Tuning a minibinder against a Ruegeria folate enzyme

A lone tryptophan, on a strand it shares with acidic residues, marks this site on the catalytic domain of tetrahydrofolate dehydrogenase/cyclohydrolase from Ruegeria. All structures and outcomes here are computed rather than measured, so real binding may differ.

Target: MMTSRVLPESATAANRYWCHAGRNMRLAIVSIGESASNAARARAVTARASHIGMPLDQEVWGHHMSQETCRSLLQQLNCSDSIFAVLVLPDVPEHLDLTALRANLHRHKDLMRPGAWHCAGPVRPGEVNSIVDSAIAAHRFHNSKLSDPSYQSAR

Starting binder, 74 residues: SLLPIKLSKLERYFRRRHRPVILRGDDAPDILGPDEEVVEVKPKEARRGVAVLEITTASGTIVRIREPSRRRRQ

Predicted complex (target, then binder):
């Protein structure tokens, strides 16, 4: 399948929408190890995010990363106000406990849908749209939490 | 780990910064779409035993590859 390059209509307008309190807000996608299923999913989500101007960082971690190092990196993403959501792709090396790793994320940041992290099958178009819609919703929620210190301190 | 070798190959490909190339297979993460162009590859100093290679694309996506640092054998 060939994908056409989609040029953003305005990088400045997209930047303003995704910018909050002087920060460029971004989605983080985490791929641990080598997986064709994860790579296809990352490509599809990245393409959709690029089309709507959603800033996105890809985190690509080696197969031999320890559980504790992955946990520490996820906690860094969880604590970063510039990261409005995190998608940990489901096909992880056998020595890692994905459920335990995801427990380090605030509920509103965790885009891994129930059941999706158990699935290593092909990427479905509805799946990508659903993930990106969830990311848009997570962005709005995250910004509302940043704007309201009372709700942040209640955590 | 073969990834430190792959990181060195990626760095070598992008020593002449801002040369667009299409990377496939072992030379780049397969998570970039065919329309993504790499504009910068930047090794970052290892922290807490984790080496980082940072890749910036023309679309503004940042890809961070992280691997455990290898220790000197002797």
């Amino acid at each position: 399948m060939m994908t056409s390059r989609v040029l953003p209509e305005s990088a400045t307008a997209a930047n303003r929408y995704w910018c909050h309190a002087g920060r460029n807000m971004r989605l983080a996608i985490v791929s641990i190890g080598e997986s064709a299923s994860n790579a296809a999913r990352a490509r599809a989500v990245t393409a959709r995010a690029s089309h709507i101007g959603m800033p996105l960082d890809q985190e690509v971690w080696g197969h031999h990363m320890s559980q504790e190092t992955c946990r520490s990196l996820l906690q860094q993403l969880n604590c970063s106000d510039s990261i409005f959501a995190v998608l940990v792709l489901p096909d992880v090396p056998e020595h890692l406990d994905l459920t335990a790793l995801r427990a380090n994320l605030h509920r509103h940041k965790d885009l891994m849908r129930p059941g999706a992290w158990h699935c290593a099958g092909p990427v479905r178009p509805g799946e990508v749209n659903s993930i990106v819609d969830s990311a848009i919703a997570a962005h709005r929620f995250h910004n509302s939490k940043l704007s309201d210190p009372s709700y942040q301190s209640a955590r | 780990s073969l990834l430190p070798i792959k990181l060195s190959k990626l760095e070598r490909y992008f020593r002449r910064r801002h040369r667009p190339v299409i990377l496939r297979g072992d030379d780049a993460p397969d998570i970039l779409g065919p329309d993504e162009e790499v504009v910068e590859v930047k090794p970052k100093e290892a922290r807490r035993g984790v080496a980082v290679l940072e890749i910036t694309t023309a679309s503004g996506t940042i890809v961070r590859i992280r691997e455990p640092s290898r220790r000197r054998r002797q």

Each round makes swaps in the best binder so far, called the parent. Residues belong to the binder unless marked as the target's. At the start, the binder strand from Ile62 to Pro68 runs alongside the target strand bearing Trp61, joined to it by backbone hydrogen bonds.

Round 1. What does V50N/I62V do to the predicted strength of the complex?

Result: It weakens it, and the parent stays. Asn50 only grazes target Met65 and Thr69, as valine did. Val62 keeps the backbone pairing with target Gln58 and extends it to target Leu56. These contacts do not explain the loss.

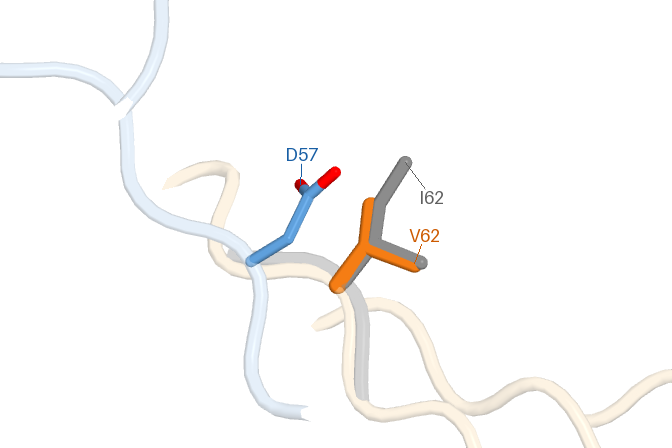
I62V near target Asp57, with the old side chain gray, the new one orange and target residues blue, as in all close-ups. Only one of the repeated predictions is pictured each time, with dashes for its possible hydrogen bonds; the text goes by what most predictions agree on, which may be fewer bonds.

Round 2. Good or bad for predicted binding: D30N/E36D/E67P?

Result: Very bad, so the parent stays. The variant has no reliable modelled placement. Asn30 lacks the charge for Asp30's salt bridge to target Arg43. Positions 36 and 67 had little or no target contact, but proline has no backbone NH and could distort the pairing strand.

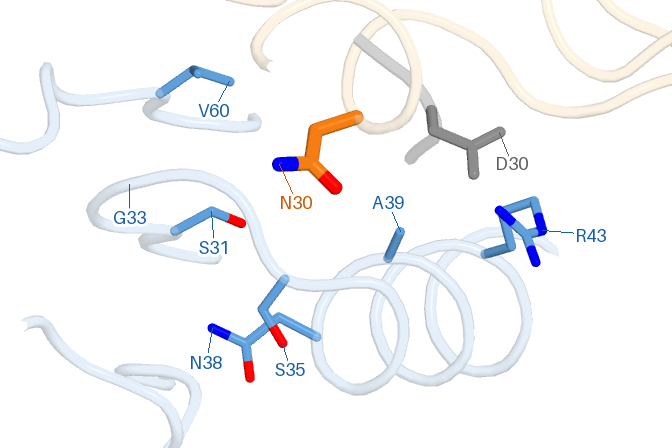
D30N with target residues including Ser35, Ala39 and Arg43.

Round 3. Imagine a binder that differs from the parent only by D30T/I31L/R66Y. How would its affinity compare?

Result: Predicted affinity is lower, and the swaps are dropped. Leu31 gains contact with target Gln58 and Val60. Tyr66 keeps the backbone pairing and lies against target Trp61, Met65 and Leu73, but offers target Glu59 a hydrogen bond where arginine made a salt bridge. Thr30 gives up the bridge to target Arg43. Added packing may not repay the lost charge pairs.

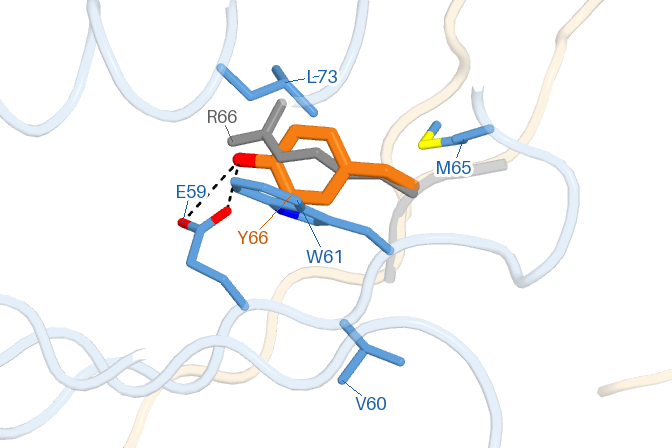
R66Y among target Glu59, Trp61, Met65 and Leu73.

Round 4. Is V63Q/R64G an upgrade over the parent for binding?

Result: No, it is a large predicted downgrade, and the parent stands. No dependable pose emerges. Val63 rested against target Gln58, while Arg64 formed salt bridges with target Asp57 and Glu59. Glycine removes that charge and probably loosens the strand, though the glutamine may also contribute.

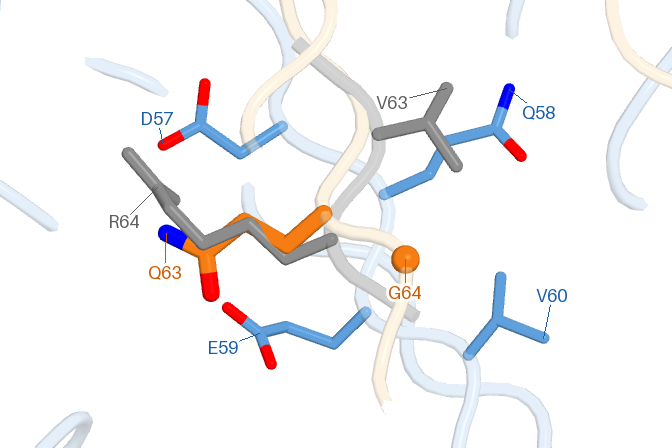
V63Q/R64G overlaid on the parent's pose, with target Asp57 through Val60.

Round 5. How does predicted binding shift, if at all, with G33S/D35N/R64E?

Result: It falls sharply, so the parent stays. Again the binder cannot be placed with confidence. Gly33 and Asp35 had no lasting hold on the target, making Glu64 the likeliest cause: it would put a negative charge beside target Asp57 and Glu59.

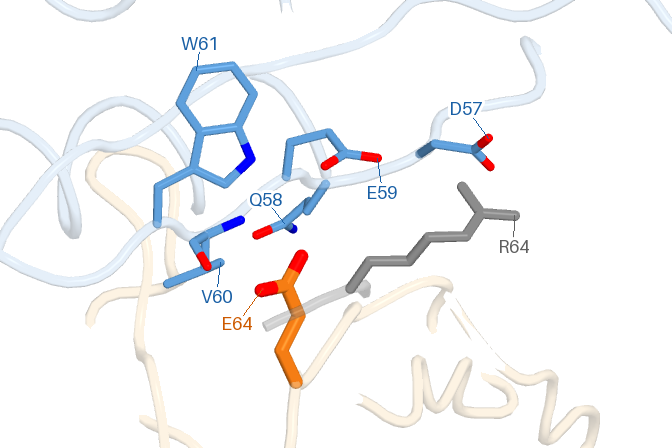
R64E overlaid on the parent's pose, with target Asp57 through Trp61.

Round 6. What does D27R/P29N/D30P/G33V do to the modelled strength of the complex?

Result: It strengthens it, and this becomes the parent. The binder shifts position. Pro30 leans on target Glu34 in place of Asp30's bridge to target Arg43, and Leu2 gains a backbone hydrogen bond to target His64. Positions 27, 29 and 33 still make no stable contact. Losing acids near target Glu34 may help, but no single swap can be credited.

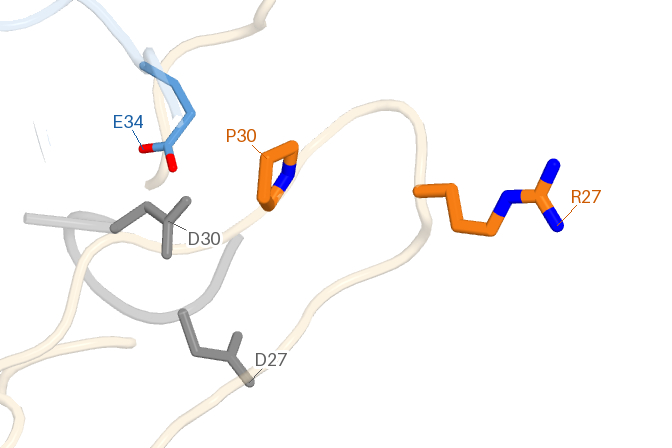
D30P and D27R with target Glu34, the old binder overlaid on the variant's pose.

Round 7. Good or bad for expected binding: A28G?

Result: Good, and it is carried forward. Alanine made no lasting contact and glycine merely brushes target Glu34, but the neighbours change. Asp26 and Arg27 now form backbone hydrogen bonds to that glutamate, and Arg27 also rests against it, while Leu2 and Pro68 release target His64. Glycine's flexibility probably lets the loop curl around the acid.

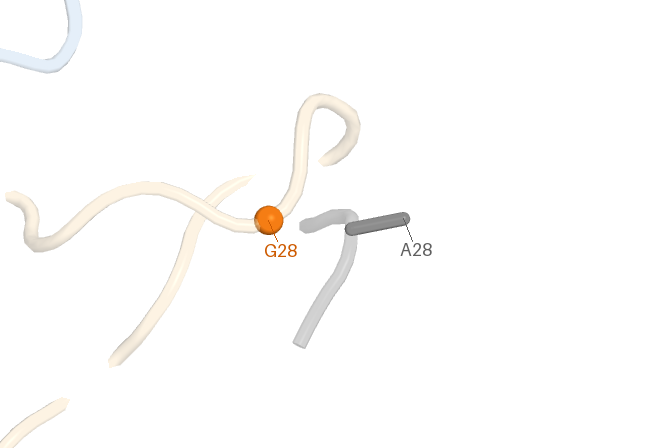
A28G, with no target residue close enough to be drawn.

Round 8. Suppose the parent takes on P20H/D35E/T61N. How would its affinity compare?

Result: Modelled affinity is lower, so the parent stays. Position 20 remains off the target. Asp35 had come to form a salt bridge with target Arg43, which the longer Glu35 fails to keep. Asn61 trades threonine's contact with target Gln58 for packing and a hydrogen bond at target Leu56. The pose moves, and Asp26 and Arg27 lose target Glu34, plausibly outweighing gains along the strand.

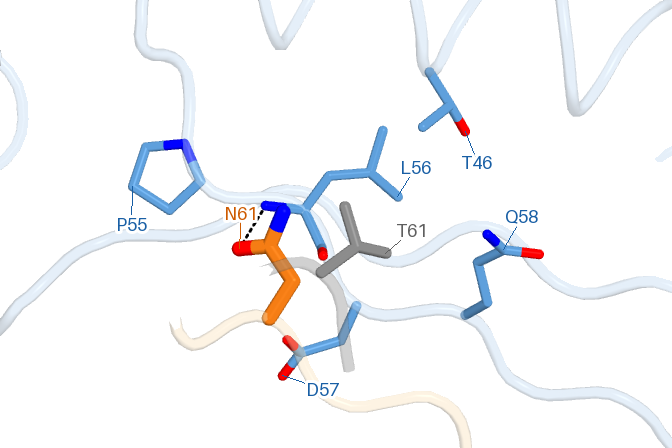
T61N beside target Thr46 and Pro55 through Gln58.

Round 9. Is N29E/L32I/D35L/T61S an upgrade for predicted binding?

Result: No, it is a downgrade and is discarded. Glu29 pairs with target Arg43, abandoning Asn29's hold on target Glu34, while Leu35 loses that arginine. Ile32 keeps target Val60 but not target Ala39 and Ala42, and Ser61 makes only faint contact. The binder shifts, again pulling Asp26 and Arg27 off target Glu34, which may be the main cost.

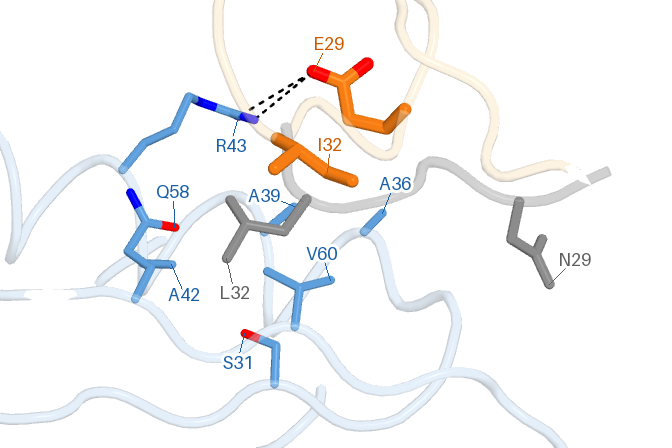
L32I and N29E with target residues including Ala39, Ala42, Arg43 and Val60.

Round 10. Which way, if any, does computed binding move with K6H/P34L?

Result: It moves upward, giving a new parent. Lys6 only skimmed target Glu34, and neither new side chain holds the target. Elsewhere Ile31 meets target Glu34, Val33 meets target Arg43 and Pro68 regains target His64, while Arg27 leaves target His63 and Leu32 loses packing. Removing a strand proline may let its neighbours settle, though the swaps are not tested apart.

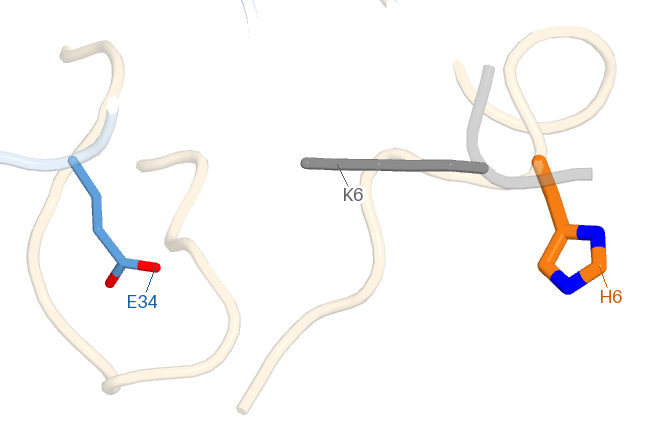
K6H near target Glu34.

Round 11. What does T61N do to the predicted strength of the complex?

Result: Nothing notable, so the parent stays. Threonine grazed target Thr46 and Leu56, whereas asparagine lies against that leucine and hydrogen-bonds to its backbone. The new bond may only repay the cost of taking an amide out of water.

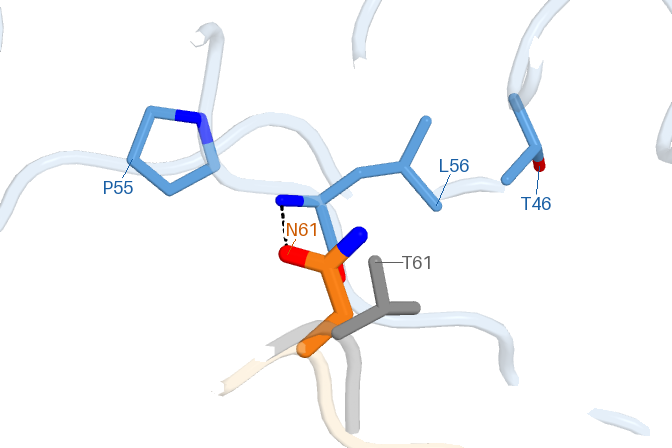
T61N with target Thr46, Pro55 and Leu56.

Round 12. Good or bad for modelled binding: G25A/P30K/R48K?

Result: Bad, and the swaps are dropped. Lys30 lies against target Glu34, whereas Pro30 had settled on target Ala36. Ala25 skims that glutamate as glycine did, and Lys48 loses arginine's faint touch on target Ser72. Although Ile62 gains a backbone bond to target Asp57, Asp26 and Arg27 lose theirs to target Glu34. Replacing glycine and proline probably reshapes the loop.

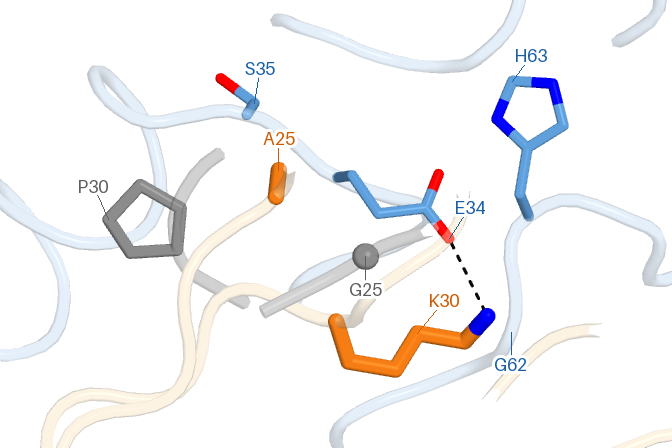
P30K and G25A with target Glu34, Ser35, Gly62 and His63, the old binder overlaid on the variant's pose.

Round 13. Picture the parent with R17G/P20H/T61N. How would its affinity compare?

Result: Predicted affinity is higher, and this becomes the parent. Asn61 again bonds to target Leu56. Ile31 and Ile65 now press against target Val60, and Ile62 gains a backbone bond to target Asp57. Position 17 stays off the target, and His20 only brushes target Arg43, as proline did. Since T61N alone was neutral, the gain appears to need one or both loop swaps, perhaps acting indirectly.

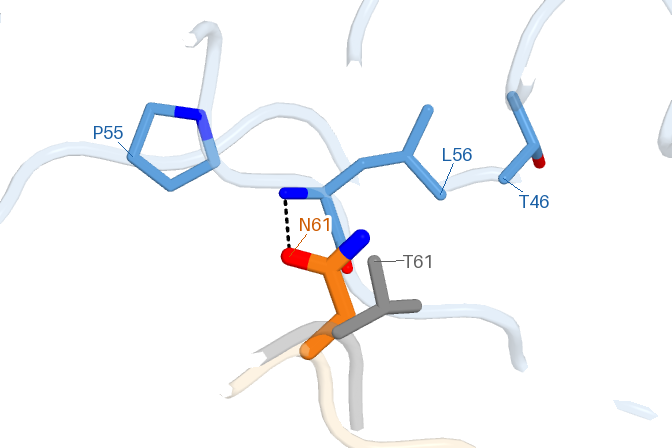
T61N next to target Thr46, Pro55 and Leu56.

Round 14. Is D26S/R27H/L32V/I62L an upgrade over the parent for binding?

Result: No, it is a predicted downgrade, so the parent stays. Ser26 and His27 preserve the backbone bonds to target Glu34, and Val32 sits closer to target Val60. Leu62, however, touches target Asp57 without isoleucine's backbone bond to it. Pro30 also leaves target Ala36 and Ile31 leaves target Val60, so several small losses may add up.

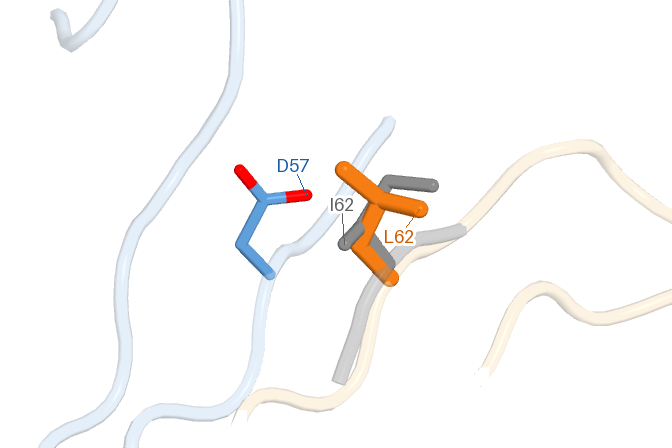
I62L beside target Asp57.

Round 15. How does expected binding shift, if at all, with R27S?

Result: It shifts downward, and Arg27 is kept. Serine retains the backbone bond to target Glu34 and adds a side-chain bond, but lacks arginine's packing and charge. Asn29 moves from that glutamate to target Ala36, and Ile31 loses target Val60. Despite a new bond from Gly60 to target Arg26, the long side chain seems to organize this loop better.

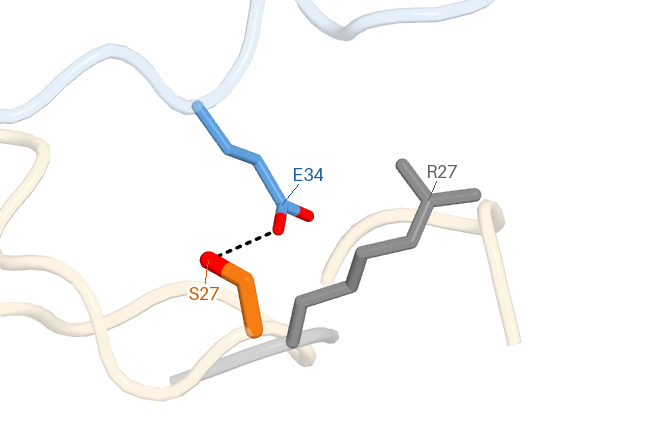
R27S beside target Glu34.

Round 16. What does D35Q/V63Y do to the computed strength of the complex?

Result: It weakens it greatly, and the parent stays. No trustworthy pose is found. Neutral Gln35 cannot keep the salt bridge to target Arg43, and tyrosine may be too bulky for Val63's place against target Gln58. Either could be responsible.

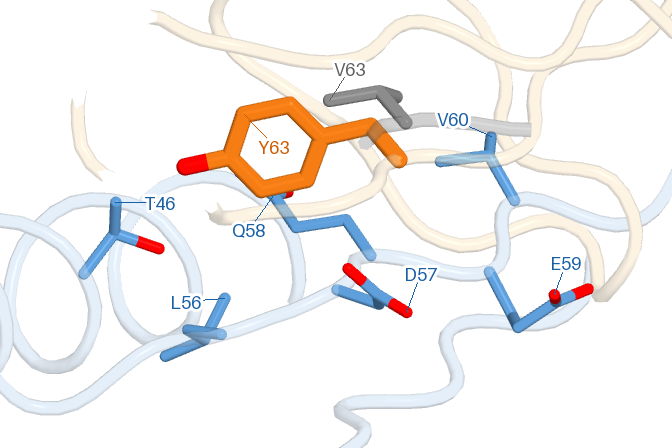
V63Y overlaid on the parent's pose, with target Thr46 and Leu56 through Val60.

Round 17. Good or bad for predicted binding: R64Y?

Result: Very bad, so the parent stands. This swap alone leaves the binder without a credible placement. Tyrosine suits strands but cannot replace the salt bridges to target Asp57 and Glu59. Like glycine and glutamate here, it lacks the positive charge this acidic patch appears to need.

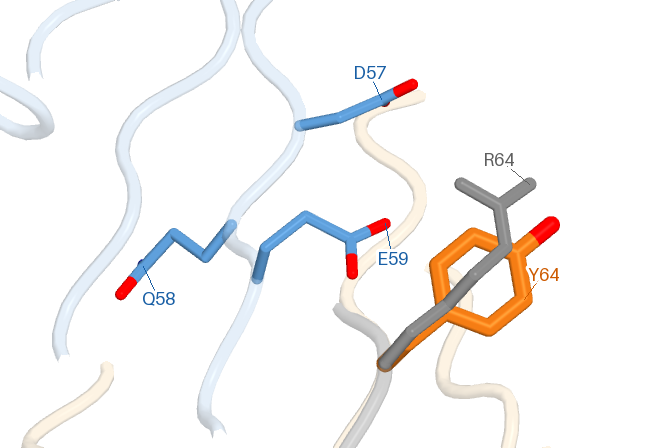
R64Y overlaid on the parent's pose, with target Asp57, Gln58 and Glu59.

The best design is the one from round 13, combining the swaps of rounds 6, 7, 10 and 13. Its interface is confidently modelled, and its predicted binding is far better than the start's.

Final binder: SLLPIHLSKLERYFRRGHRHVILRGDRGNPILVLDEEVVEVKPKEARRGVAVLEITTASGNIVRIREPSRRRRQ

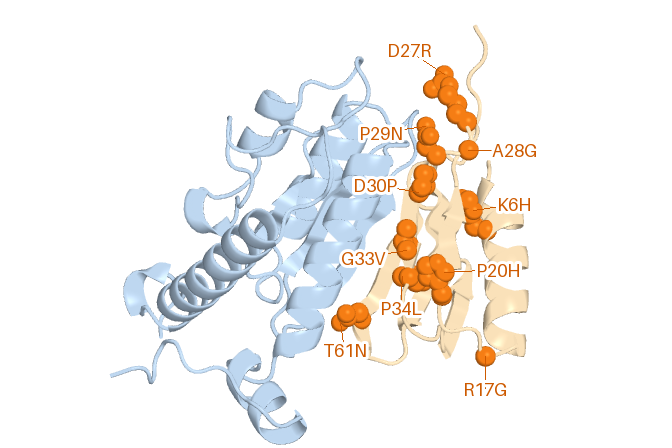
The final complex, target pale blue and binder pale orange, with side chains that differ from the start as orange spheres.

So what does this target want? The predictions favor a binder strand whose backbone pairs with target Gln58, Val60 and Gly62. Arg64, facing target Asp57 and Glu59, is the best-supported requirement. Arg66 adds a bridge to that glutamate while lying against target Trp61 and Leu73. Branched hydrophobic residues suit positions 62, 63 and 65, and Pro68 and Val50 cover target Met65.

The predictions also favor a loop that offers backbone hydrogen bonds to target Glu34 from positions 26, 27 and 29, with a long arginine at 27, glycine at 28 and proline at 30. Nearby, Ile31 rests on target Val60, while Val33 and the short, acidic Asp35 meet target Arg43.

They disfavor removing the charge at 64 or pulling the loop off target Glu34. Replacing Val63 or Asp35, or putting proline at 67, also looks risky, though those swaps appear only in combinations. An extra hydrogen bond does not by itself improve predicted binding.